Designing a minibinder for an MmcQ/YjbR family protein

The target, an MmcQ/YjbR family DNA-binding protein from Stomatobaculum longum: MTRQELFVLAQQKYGTAPEYPWQDDNAVLRRKDNEKWYAVVLKVAASKLGLTETGEIELLNVKCDPVLLASLRTQAGYFPAYHMNKEKWLSVCLGAPALDAAIADLLALSYELTGPKKRG

The starting binder, 67 residues long: QSPVERVLADVEAFLASGGGASEEEIDERMRRFQRGLAALPPPPAGLDKLEESYFRLARMRRRARRQ

Folding the sequences together gives this model.
């Protein structure tokens, strides 16, 4: 899933376009209704992730439930959330097609978890 | 105090000053927060805290609009 594919998916599913609070390639997807951020797309030096690669990796930060987060964060392509609460957020690599279905599911979960509190 | 901490503290001080703020005052504080965010070296640490601050300001604005 590339950044561009992710943004197309978000527009199609939620009617939201990326915002760029830092006027660079770092982006935020925000719900229209309550204005919560449900995804953050970051460019991060691979070395900051403990990787031996040079250059930058694109990460998608999404809100995730604790059980799924604990299961995923040590698997290939996943990291403890970069610059966010690691108990509530998860980082996943963009650019790898093998993760397309997982990223779509994680984006949907993050959208649900950031929704209005209507269950009580 | 880091630049991120100053941005967060500014929002917390406004939120703590009470719910008597007008929609115009809240709008100005949201613009101030957005300018503060844009001035931070990206990507800043504490992105979840920055998001929470934004959400709280936005909620306060929505409440003010209903009144």
């Amino acid at each position: 899933m590339t950044r561009q594919e992710l943004f197309v998916l978000a527009q199609q599913k939620y009617g939201t376009a990326p915002e760029y609070p830092w006027q660079d390639d770092n982006a935020v997807l925000r719900r229209k209704d309550n204005e919560k951020w449900y995804a953050v797309v970051l460019k991060v030096a691979a070395s900051k992730l403990g990787l031996t690669e040079t250059g930058e990796i694109e990460l998608l930060n999404v809100k995730c439930d604790p059980v799924l987060l604990a299961s995923l964060r040590t698997q290939a392509g996943y990291f403890p959330a970069y610059h966010m609460n690691k108990e509530k957020w998860l980082s996943v690599c963009l650019g790898a097609p093998a993760l397309d279905a997982a990223i779509a599911d994680l984006l949907a979960l993050s959208y649900e978890l950031t929704g209005p509190k209507k269950r009580g | 105090q880091s630049p991120v901490e100053r941005v967060l503290a500014d929002v917390e001080a406004f939120l703590a000053s009470g719910g008597g703020a007008s929609e115009e005052e809240i709008d100005e504080r949201m613009r101030r927060f957005q300018r503060g965010l844009a001035a931070l070296p990206p990507p800043p640490a504490g992105l979840d805290k920055l998001e929470e601050s934004y959400f709280r300001l936005a909620r306060m604005r929505r409440r003010a609009r209903r009144q």

The site consists mostly of target loops. Target Trp22, Leu42, His83 and Met84 surround binder Leu47, at the start of helix 3, and the binder's preceding proline-rich loop hydrogen-bonds to His83 through its backbone. Helix 3 continues past target Trp37 to a polar patch of Arg30, Asn34, Glu35 and Lys36.

All structures and effects of sequence changes here are inferred by computer prediction, not measured. Each trial modifies the best design so far, called the reference, and is compared with it.

1. What does E28R+L37V+F55Q+A58L do in helices 2 and 3? Predicted affinity rises, and this design becomes the reference. Binder Gln55 lies against target Lys36 as phenylalanine did, but its amide adds hydrogen bonds to the backbone of Asn34 and Glu35. The smaller binder Val37 keeps target Trp22 while losing Pro21 and Trp37. Binder Leu58 meets target Glu35 as alanine did, and position 28 has no lasting contact either way. Elsewhere, binder Glu51 loses its hydrogen bond to target Trp37, and binder Arg61 its salt bridge to target Glu35. Glutamine plausibly suits this polar patch, but no replacement can be credited alone.

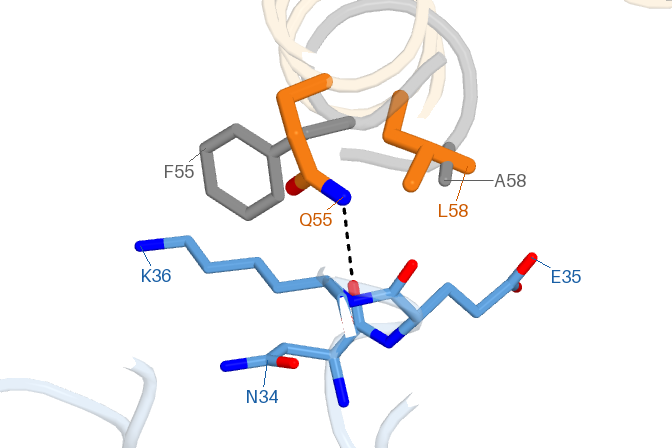
F55Q and A58L are shown with old side chains in gray, new ones in orange, and target Asn34, Glu35 and Lys36 in blue. Throughout, dashed lines are the polar contacts of just the one model drawn; the description keeps to bonds found in a majority of the models.

2. How does P43L fare in the binder loop? Computed binding goes down sharply. Leucine retains proline's contact with target Leu42 and its backbone hydrogen bond to His83, and also reaches Asn26. However, binder Pro42 leaves target Trp22 and Asp24, and binder Val37 loses its backbone hydrogen bond to Trp22. Proline's ring restricts the backbone, so it may be holding its neighbours in place.

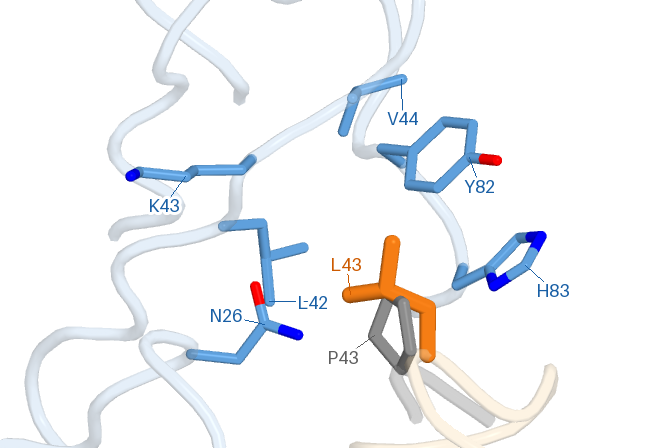
P43L appears with target residues including Asn26, Leu42 and His83.

3. What happens with L47Y, at the start of helix 3? It is predicted to be severely damaging. Leucine nestles among target Trp22, Trp37, Leu42, His83 and Met84 in the reference, whereas the variant cannot be placed reliably. This largely nonpolar pocket may lack room for a rigid ring tipped with a hydroxyl.

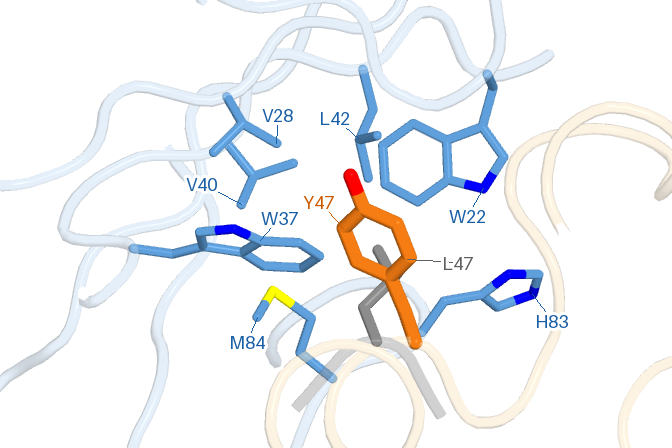
L47Y is drawn among target residues including Trp22, Trp37, Leu42 and Met84.

4. What about P43Y+R62Y, in the loop and late in helix 3? Predicted affinity falls steeply, and no dependable binding arrangement emerges. Binder Arg62 has no persistent contact in the reference, while Pro43 touches target Leu42 and His83. Losing the proline is the likelier cause, though the pair does not isolate it.

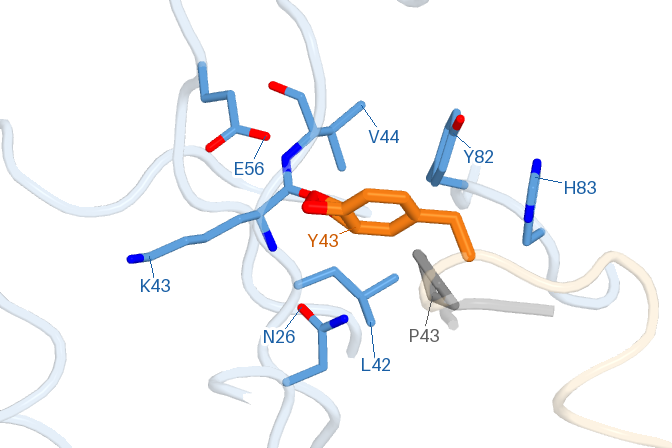
P43Y is shown near target Asn26, Leu42, Tyr82 and His83.

5. How does P43L+E51L compare? The modelled interface deteriorates greatly, leaving the binder's position uncertain. Binder Glu51, in helix 3, rests against target Trp37 in the reference. Leucine there removes a charge, but P43L is already very costly alone, so little can be learned about position 51.

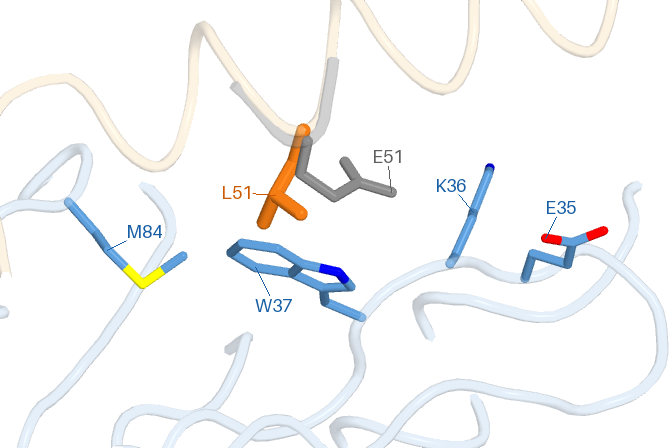
E51L, with the variant overlaid on the earlier design's pose, is shown with target Glu35, Lys36, Trp37 and Met84.

6. What does the polar replacement P43Q do? Computed binding goes far down. Glutamine trades proline's packing against target Leu42 for a hydrogen bond to the backbone of target Lys43, keeping the bond to His83. Binder Val37 and Pro42 lose the same contacts as with P43L, again suggesting an altered loop shape.

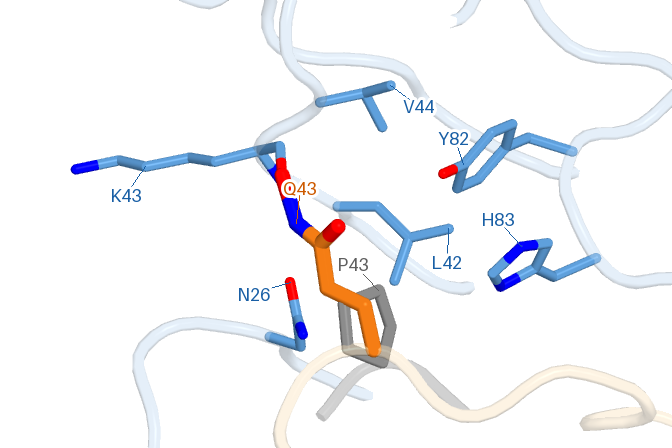
P43Q appears beside target Leu42, Lys43 and His83.

7. What follows from P42W+L47T, in the loop and helix 3? The pair is predicted to be highly damaging. Binder Pro42 lies against target Trp22 and Asp24, whereas tryptophan only grazes Trp22 and His83. Binder Thr47 keeps both target tryptophans and the backbone bond to His83, but no longer packs against Leu42, His83 or Met84. Binder Pro44 also loses its contacts. Short, polar threonine probably underfills the pocket, although either replacement could contribute.

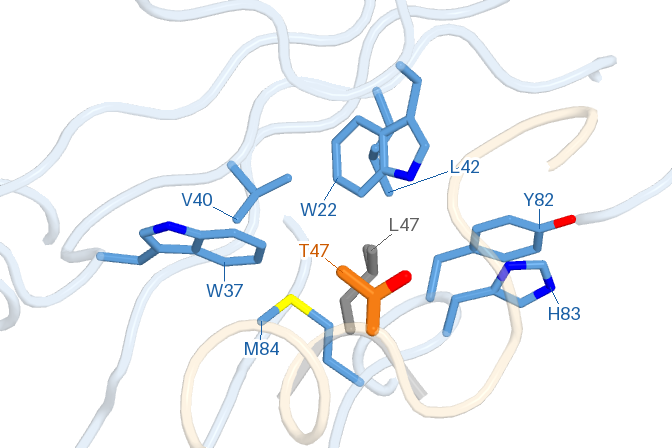
L47T is drawn with target residues including Trp22, Trp37, Leu42, His83 and Met84.

8. How does the loop respond to P44M? Predicted affinity falls. Proline sits against target Trp22 and hydrogen-bonds through its backbone to His83, while methionine merely brushes His83. Binder Val37, Ala45 and Leu47 also lose contacts, as might be expected of a looser loop.

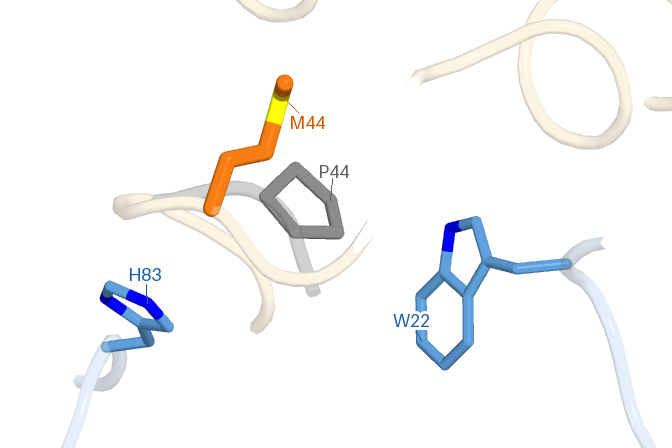
P44M is shown with target Trp22 and His83.

9. What is the effect of P43E+Y54T, in the loop and helix 3? The modelled interface deteriorates badly. The pair removes both the proline beside target Leu42 and the tyrosine that packs against and hydrogen-bonds to target Glu35. Without a trustworthy structure for the variant, contacts cannot apportion the loss.

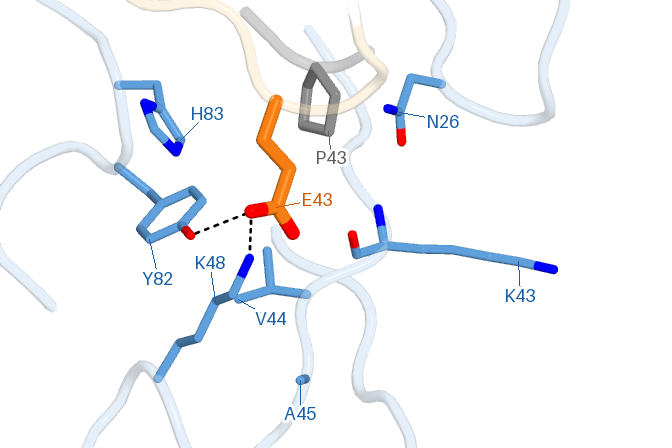
P43E appears near target Asn26, Lys43, Lys48 and His83.

10. And A45S+Y54E, in the same two segments? Computed binding goes up, and both replacements enter the reference. Binder Glu54 gives up tyrosine's contacts with target Glu35 for a salt bridge with positively charged Arg30. Binder Ser45 still touches target His83 and adds a backbone hydrogen bond to it, while binder Glu51 regains its bond to the backbone of target Trp37. Charge pairing is a reasonable explanation, but serine may share the credit.

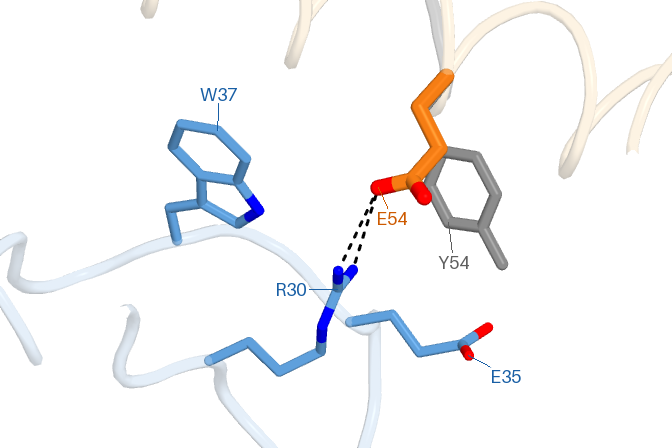
Y54E is drawn with target Arg30, Glu35 and Trp37.

11. What does P43H do to this new reference? Predicted affinity falls a long way. Proline now rests on target Asn26 and Leu42. Histidine keeps the backbone bond to target His83 but packs against target Lys43 instead, hydrogen-bonding to its backbone. Binder Val37 and Pro42 again lose interactions with target Trp22, so new local contacts seem unable to replace proline's shaping role.

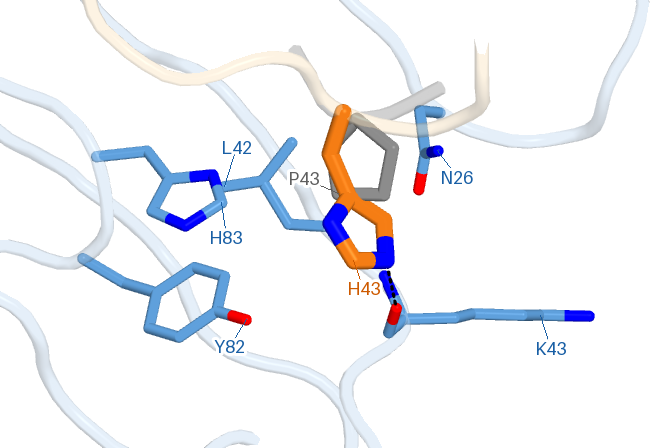
P43H is shown beside target Asn26, Leu42, Lys43 and His83.

12. What comes of L40A, earlier in the loop? It is predicted to be very damaging, and the binder finds no reliable placement. Leucine only skims target Trp22, so its target contacts do not explain the result. It might support the binder's own fold.

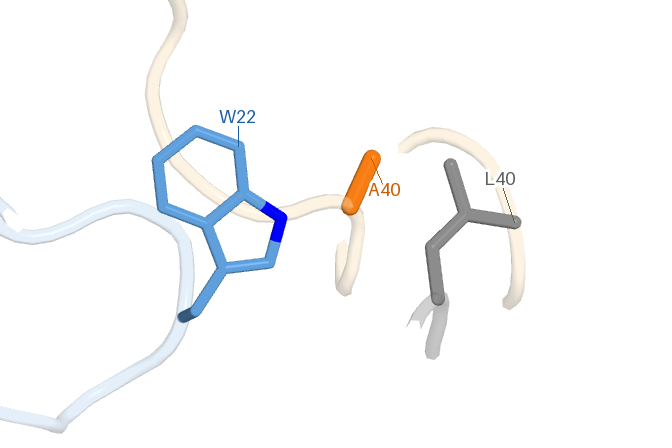
L40A, with the variant overlaid on the earlier design's pose, appears beside target Trp22.

13. How does V37Y+G46T+D48N+E54Y fare, spanning helix 2 to helix 3? Computed binding goes down drastically, with no credible complex to inspect. In the reference, binder Val37 holds target Trp22, and binder Gly46 bonds backbone to backbone with target His83. Binder Asp48 meets target Met84 and Asn85, and binder Glu54 pairs with target Arg30. Added bulk, lost charges or the loss of glycine's backbone freedom could each be responsible.

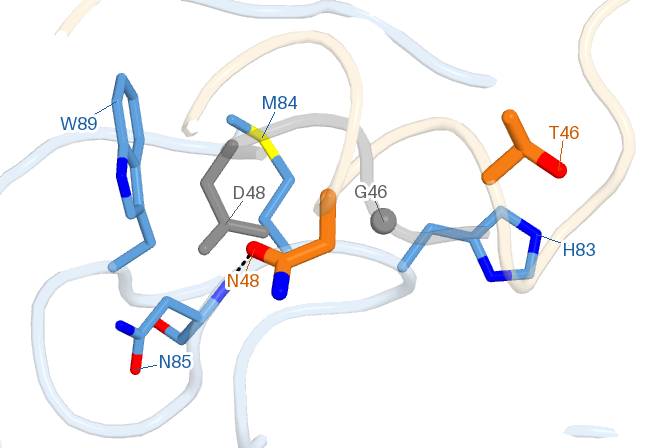
D48N and G46T are drawn with target His83, Met84, Asn85 and Trp89.

14. What about L40S+E54Y? The modelled interface deteriorates. Binder Tyr54 returns to target Glu35 at the expense of the Arg30 salt bridge. Binder Ser40, like leucine, hardly reaches target Trp22, yet binder Pro42 and Pro43 lose target Asp24 and Leu42 respectively. Both a shifted loop and the missing charge pair may matter.

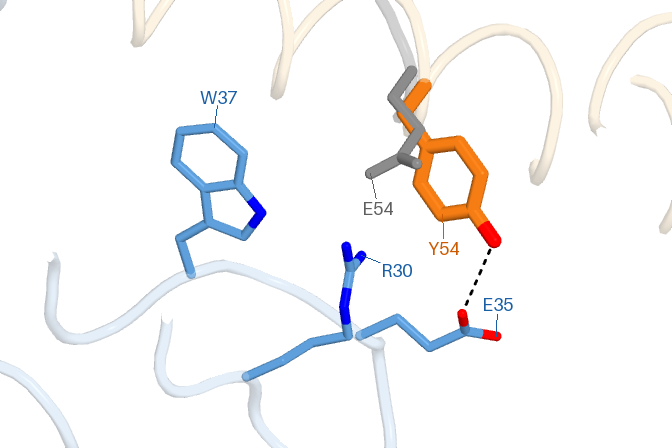
E54Y appears with target Arg30, Glu35 and Trp37.

15. What does the branched, nonpolar replacement P43I bring? Predicted affinity falls heavily. Isoleucine reproduces proline's contacts with target Asn26, Leu42 and His83, but binder Pro42 loses target Trp22 and binder Leu47 loses target Trp37. As with the other replacements here, backbone geometry is a likelier explanation than side-chain polarity.

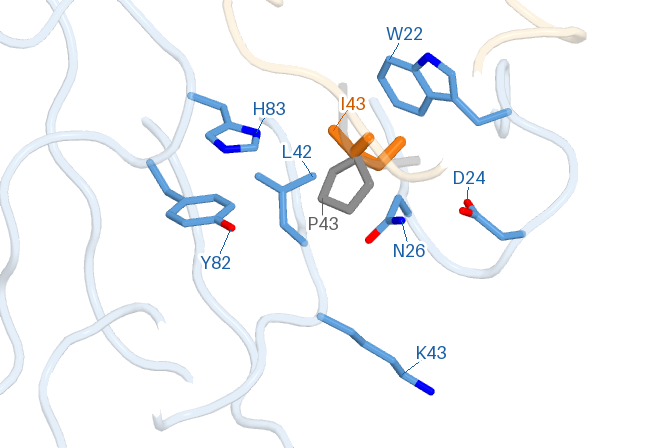
P43I is shown among target residues including Trp22, Asn26, Leu42 and His83.

16. What happens with P41R, in the same loop? It is predicted to be advantageous and is carried forward. Proline makes no sustained target contact, whereas arginine lies against target Trp22 and hydrogen-bonds to its backbone, a role suited to a long side chain with a polar tip. Binder Pro43 also gains Trp22, and binder Arg62 forms a salt bridge with target Glu35. These gains apparently outweigh the packing lost between binder Pro42 and target Trp22 and Asp24, and between binder Pro44 and Trp22.

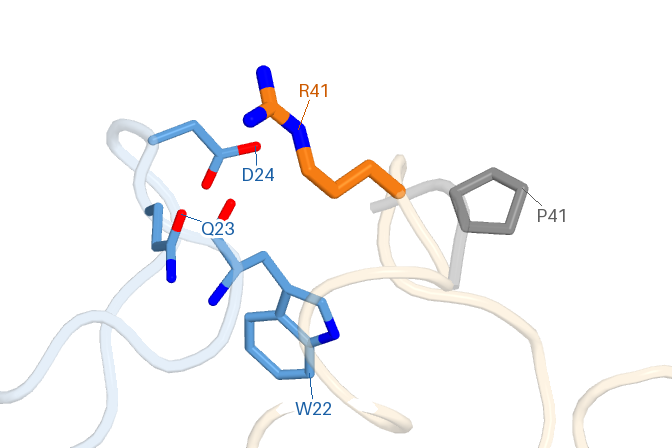
P41R is drawn with target Trp22, Gln23 and Asp24.

The best design carries E28R+L37V+P41R+A45S+Y54E+F55Q+A58L. Its interface is modelled with confidence, and its predicted binding is far better than that of the starting design.

Its sequence: QSPVERVLADVEAFLASGGGASEEEIDRRMRRFQRGVAALRPPPSGLDKLEESEQRLLRMRRRARRQ

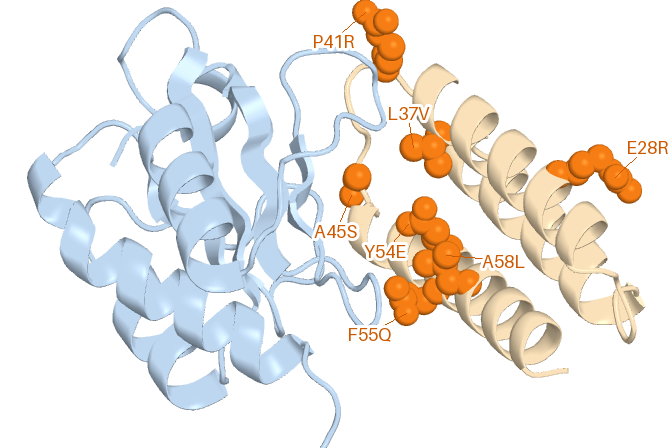
The whole final complex is shown with the target pale blue, the binder pale orange and side chains that differ from the start as orange spheres.

What does this target want from a binder? The predictions favor a medium-sized aliphatic side chain, binder Leu47, among target Trp22, Leu42, His83 and Met84. They also favor a loop whose Pro43, Pro44 and Gly46 present their backbone to target His83, with binder Val37 and Arg41 engaging target Trp22. Along helix 3, the favored design is largely polar: binder Asp48, Glu51 and Gln55 hydrogen-bond to the target backbone, while binder Glu54 and Arg62 complement the charges of target Arg30 and Glu35. None of those polar positions is tested alone.

The predictions disfavor replacing binder Pro43 or Pro44, shrinking Leu40, and putting tyrosine, or probably threonine, at position 47. At position 43, no replacement tried matches proline in computed binding, even when it keeps the same contacts or adds a hydrogen bond.